A nanobody against an Actinomycetota CoA-binding protein

The target was a CoA-binding protein from Actinomycetota: MLDLVKDKRIKVAIIGATNNSSKYGYKIYKNLLSKGYSVTPINPKETIIEGIETIPSVLEMSSKPNIIDFVVPPSIALSEAKLLEENGYNNFWFQPGSESDALIKYLENTNLNYVINQCIMVETESVK

The starting nanobody, with residues numbered sequentially, was: EVQLVESGGGLVQAGGSLRLSCVASGIILSGRQTAWYRQPPGNERDWVATIRGDRLYYADSVKGRFTVSRDNAKNTLYLQMNSLEPEDTATYYCWDAREQIWGQGTLVTVSS

Predicted structure:
Amino acid sequence: MLDLVKDKRIKVAIIGATNNSSKYGYKIYKNLLSKGYSVTPINPKETIIEGIETIPSVLEMSSKPNIIDFVVPPSIALSEAKLLEENGYNNFWFQPGSESDALIKYLENTNLNYVINQCIMVETESVK
Amino acid sequence: EVQLVESGGGLVQAGGSLRLSCVASGIILSGRQTAWYRQPPGNERDWVATIRGDRLYYADSVKGRFTVSRDNAKNTLYLQMNSLEPEDTATYYCWDAREQIWGQGTLVTVSS
């Protein structure tokens, strides 16, 4: 998965994208867009970020994302990961602060492709 | 195949005006959420303006100078840029939120 983010043609869904500029969900959304990535803001609370309305769920996207980035509290990350695995999604990126022991135990019992303890903004800084 | 194609860029003197076009194919722009971004040389892409239905949103740096609009009959998004400044020099991209696609960009150079 760390190699996948080197291709700017991938589609990234950001669960926890928000218009609150002090939150990492805002910072990651803006950062990836500013690098030219295809990024979809996911938030169950309808929110408008630079005039673009968030989508309530990954399941409502018009096309399947290549990477799902989780920028939410750990209990939400776990529940959303389970839902999305059940629906055939398998490339999950958990930002620092979204992980928990419960999430790690869950992931170890799956065949998911996942990243933990890595910031997607950092891992995309050198991508041309 | 869905494509966005920007045009109308060029060289213009400070204080001048320019209108950019983004022609869409494979999608209908009416009712969509579409935006303009710009990438200054050696920098990252910055948000410029968004049209969402009948609502218009602008970055603070362009408010009062730039206007985004859409011609549904031509399936074309426009960016009218007035009172251009050298710091408006950038490659301008259009973006469709639903398809999550970028156009190829059109270069605007504002000379002092």

Every structure, and every gain, loss or neutral effect described here, was computed rather than measured.

The first step, Q100G in CDR3, greatly improved predicted binding. The glutamine had rested against target S38 and hydrogen-bonded to T40. Glycine kept only the backbone hydrogen bond to S38, while binder E99 gained one to target S62. Removing the side chain may have let the loop settle more comfortably against the target strand. This became the parent sequence.

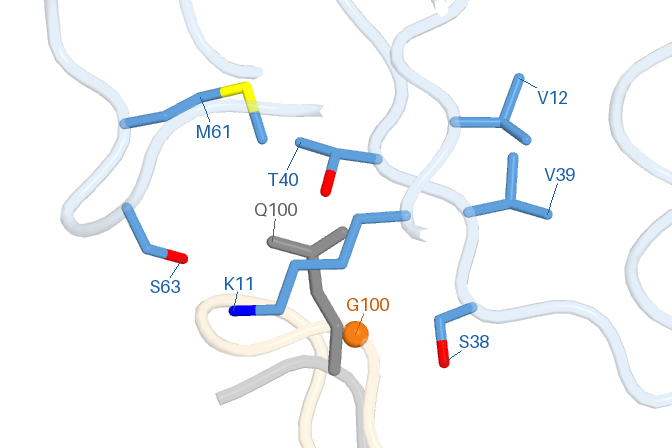
Q100G near target S38 and T40, with the old side chain gray, the new one orange and target residues blue. Dashes in these pictures mark polar contacts in a single prediction; some don't hold up in repeat predictions, and the text doesn't count them.

With R52L+E99K, predicted binding fell sharply. In the parent sequence, R52 in CDR2 hydrogen-bonded to the backbone of target G51, and binder E99 formed a salt bridge with target K11. The variant could not be placed reliably. Lysine may have repelled K11, but the two mutations could not be judged separately.

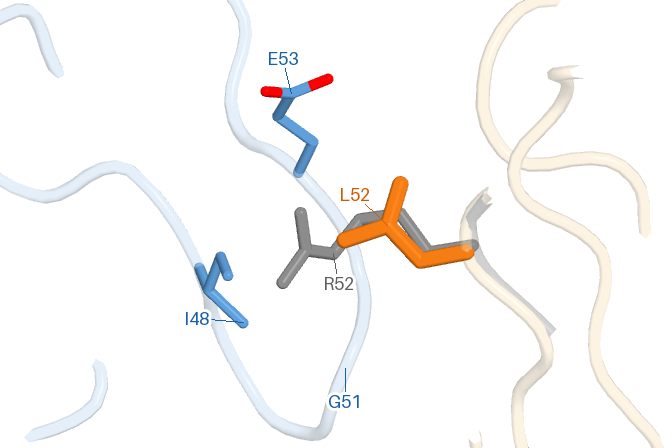
R52L beside target I48, G51 and E53.

G100D was predicted to impair binding severely. No dependable model of the complex emerged, so the fate of the backbone bond to target S38 was unknown. Aspartate added bulk and charge where the strand perhaps left little room.

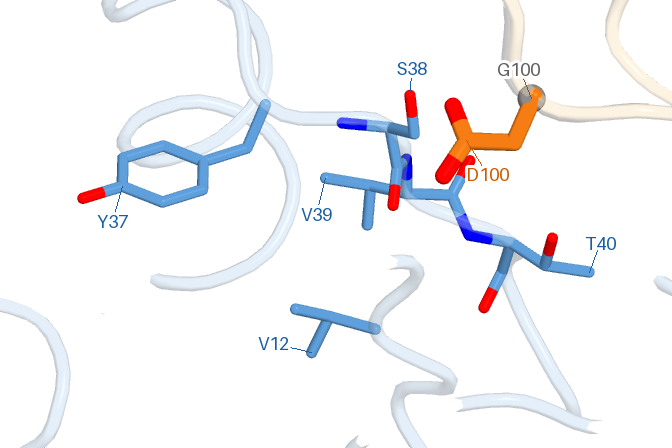
G100D overlaid on the earlier design's pose, near target S38, V39 and T40.

T50V in CDR2 also brought a large drop in predicted binding. The threonine had hydrogen-bonded to the backbone of target E50 and lain against G51 and I52, whereas the variant's pose was uncertain. Valine has a similar shape but no hydroxyl, suggesting that this polar group mattered.

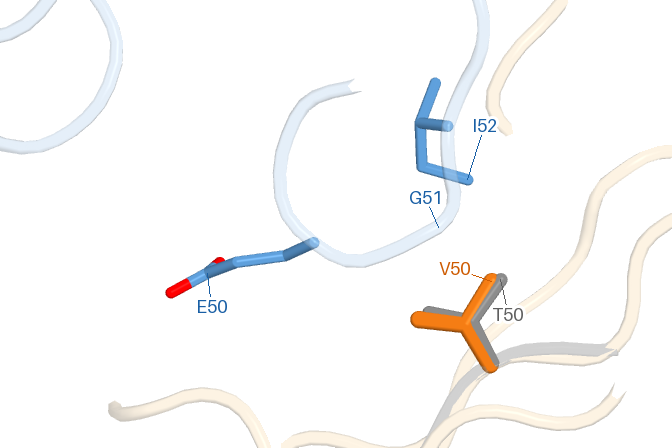
T50V overlaid on the earlier design's pose, beside target E50, G51 and I52.

W95Y+A97I, both in CDR3, reduced predicted binding. Tyrosine kept the tryptophan's contact with target L33 and hydrogen-bonded to the V39 backbone, but no longer reached I52. Isoleucine retained the alanine's contact with target I52, adding packing on P41 and a backbone bond to T40. A smaller ring or a bulkier neighbor could have been responsible.

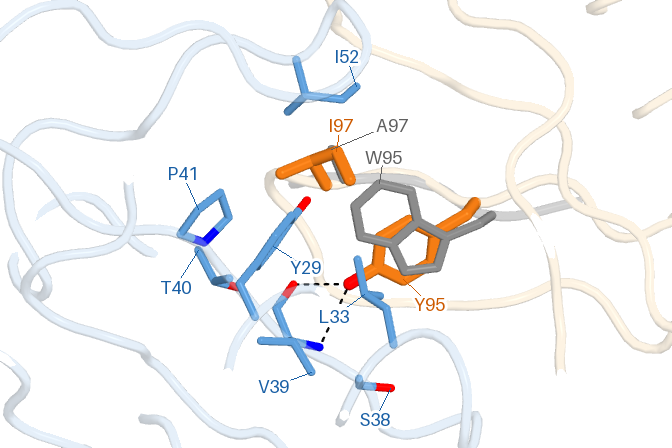
W95Y+A97I among target L33, V39, T40, P41 and I52.

Predicted binding was much reduced by T50R+Y57V. These CDR2 residues had together covered the target loop from E50 to I52, with the tyrosine lying on G51. The variant had no convincing pose. Losing the threonine again was a plausible cause, although the loss of the ring may have contributed.

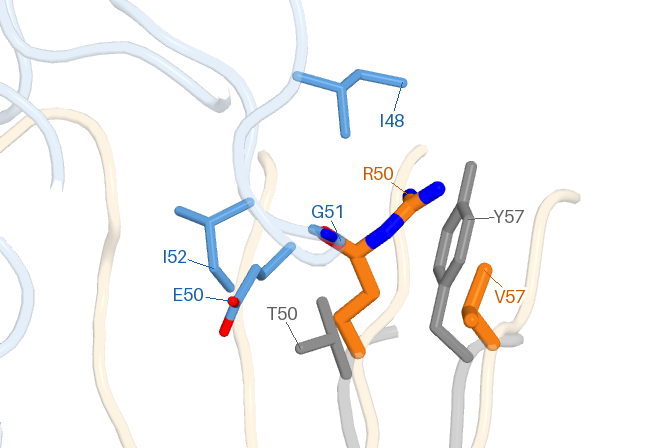
T50R+Y57V near target I48, E50, G51 and I52.

R98L in CDR3 probably reduced predicted binding. The arginine had only grazed target T40 and S62, while leucine packed against I55. The contacts did not explain the apparent loss, though a positive charge may have been useful near target E60.

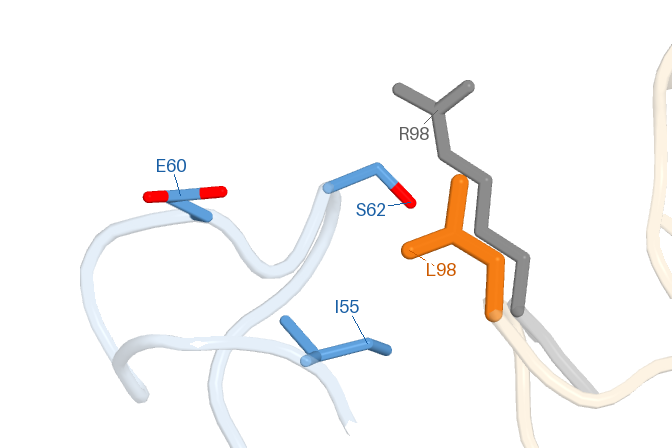
R98L beside target I55, E60 and S62.

E99D left predicted binding essentially unchanged. The shorter acid kept the hydrogen bond to target S62 but gave up the salt bridge with K11, which therefore seemed dispensable. The parent sequence was retained.

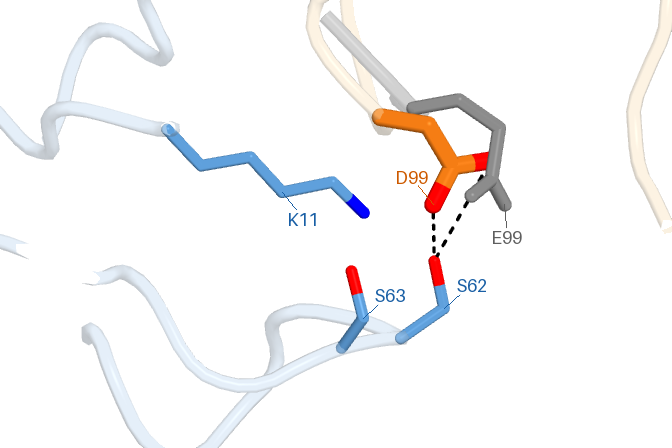
E99D near target K11, S62 and S63.

At the same position, E99I was predicted to impair binding. Isoleucine lost both the salt bridge and the hydrogen bond, and only brushed target K11, S62 and S63. Its branched side chain apparently offered little packing in return.

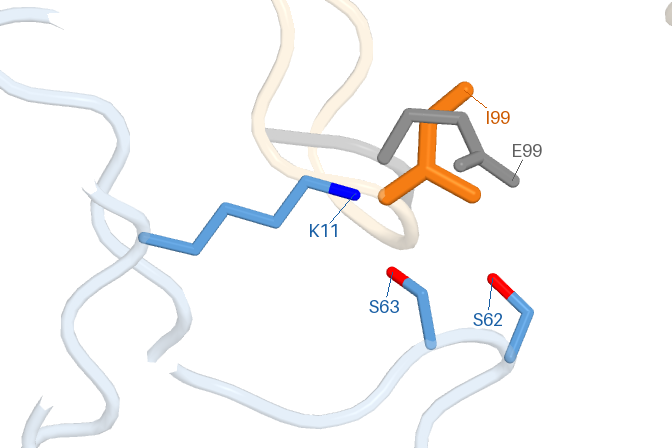
E99I near target K11, S62 and S63.

The next step, A97V, improved predicted binding. Alanine had touched target I52; valine instead packed on I55 and made a backbone hydrogen bond to T40. Binder W95 gained packing on target V39 and T40, and binder R32 took over from E99 in bonding to target S62. A slightly larger hydrophobic group seemed to seat CDR3 better along the strand. The mutation joined Q100G in the parent sequence.

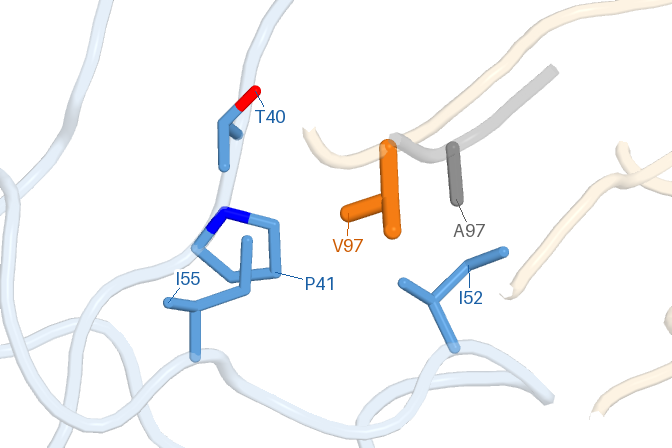
A97V among target T40, P41, I52 and I55.

Tried on this new parent sequence, G100D again reduced predicted binding greatly. Aspartate contacted target K11 and M61 and hydrogen-bonded to S38 and T40. However, glycine's backbone bond to S38 disappeared, and binder W95 lost its hold on S38 and T40. The new contacts seemed to come at the expense of the loop's fit.

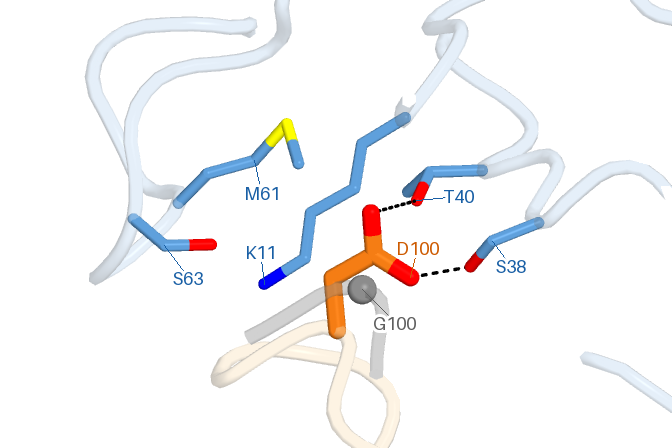
G100D among target K11, S38, T40 and M61.

Predicted binding declined with R98E. By now the arginine formed a salt bridge with target E60. Glutamate preserved the packing on I55 and the backbone pairing with S62, but lost that bridge. Placing two acids close together was the likely penalty.

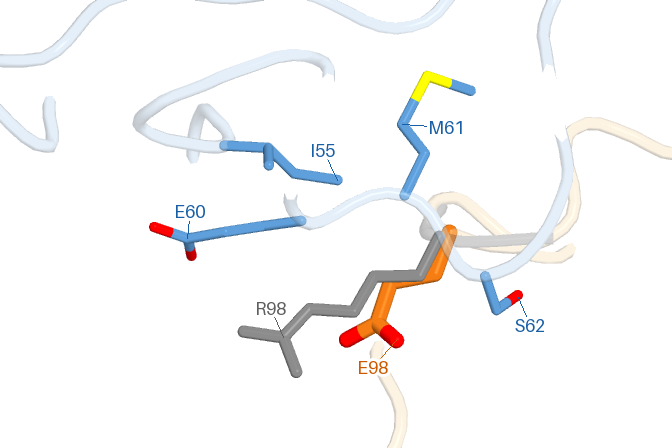
R98E beside target I55, E60 and S62.

W95I was predicted to weaken binding. The tryptophan had hydrogen-bonded to target S38 and covered V39, T40 and I52, whereas isoleucine made no lasting contact. Binder R98 also let go of target I55 and E60. The broad indole ring appeared to support the surrounding loop as well as fill this surface.

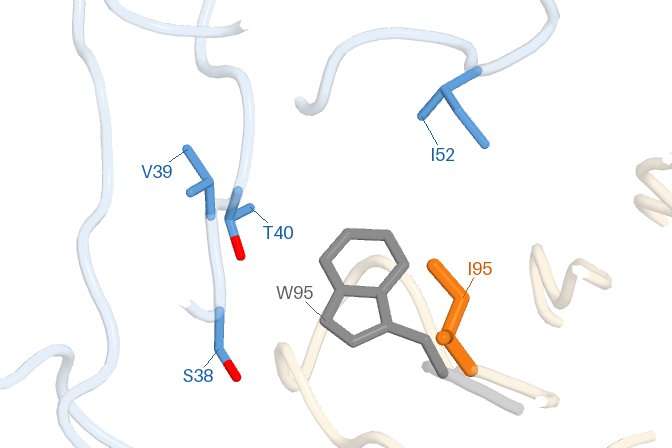
W95I near target S38, V39, T40 and I52.

G100N reduced predicted binding. In place of glycine's backbone bond, asparagine hydrogen-bonded to target T40 and the backbones of V12, S38 and V39. Meanwhile, binder Q33 lost target I52, binder Y37 lost target L33, and binder W95 lost its bond to S38. Even an uncharged side chain here seemed to disturb the wider interface.

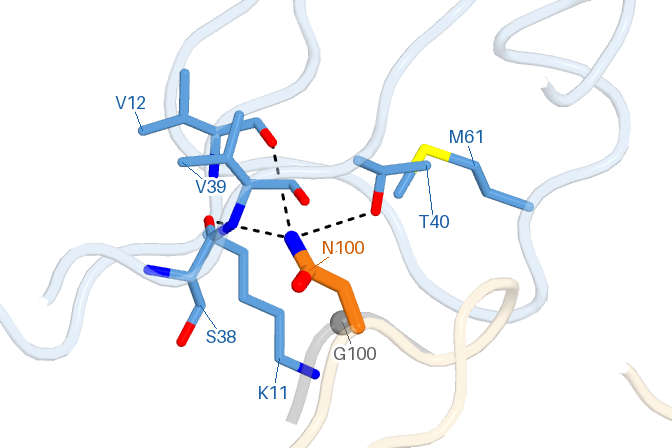
G100N among target K11, V12, S38, V39 and T40.

With R52N+E99L, predicted binding improved. Asparagine replaced the arginine's salt bridge to target E53 with a hydrogen bond and close packing. The glutamate, no longer in a salt bridge, had hydrogen-bonded to target K11 and S63; leucine kept a backbone bond to S63 and packed on S62. Closer fit may have compensated for the lost charges, but neither mutation could be credited alone. Both entered the parent sequence.

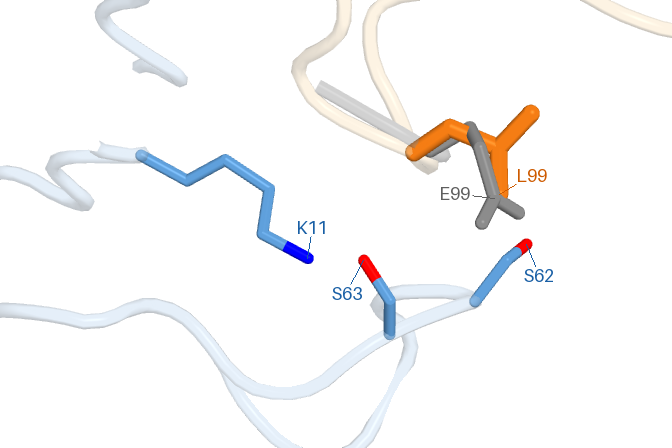
E99L beside target K11, S62 and S63.

G100V was predicted to impair binding strongly. Valine kept the backbone bond to target S38 and packed on K11, S38 and M61, but binder W95 lost contact with target T40. As with the polar replacements, the side chain probably shifted the loop from its preferred position.

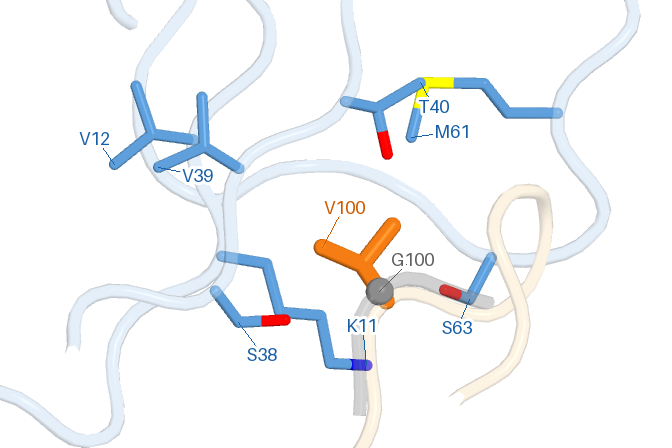
G100V among target K11, S38, T40 and M61.

The best design overall carried R52N+A97V+E99L+Q100G, and its predicted binding was greatly improved over the start: EVQLVESGGGLVQAGGSLRLSCVASGIILSGRQTAWYRQPPGNERDWVATINGDRLYYADSVKGRFTVSRDNAKNTLYLQMNSLEPEDTATYYCWDVRLGIWGQGTLVTVSS

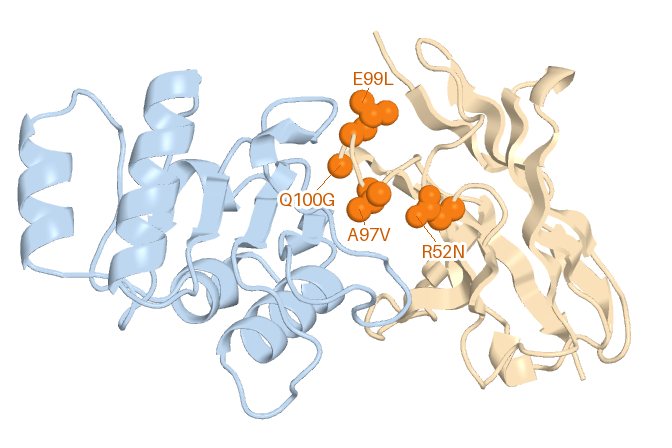
The final complex, with the target pale blue, the binder pale orange and the side chains differing from the start as orange spheres.

The predictions favored a CDR3 fitted closely along the target's S38–T40 strand and E60–S63 segment. That meant tryptophan at binder position 95 to cover target V39, T40 and I52, a compact valine at 97 against target I55, and arginine at 98 opposite target E60. Position 100 did best as glycine, bonding to target S38 through its backbone. Position 99 accepted either acid, or leucine when accompanied by N52.

In CDR2, the models favored threonine at 50 against the target's E50–G51 backbone. Binder N52, R55 and Y57 gathered around target E53, while framework Y37 and W102 covered target L33, although these contacts were not tested individually.

The predictions argued against removing the hydroxyl at binder position 50, shrinking W95, placing an acid at 98 or putting isoleucine at 99. Above all, they disfavored every side chain tried at 100, however many contacts it made.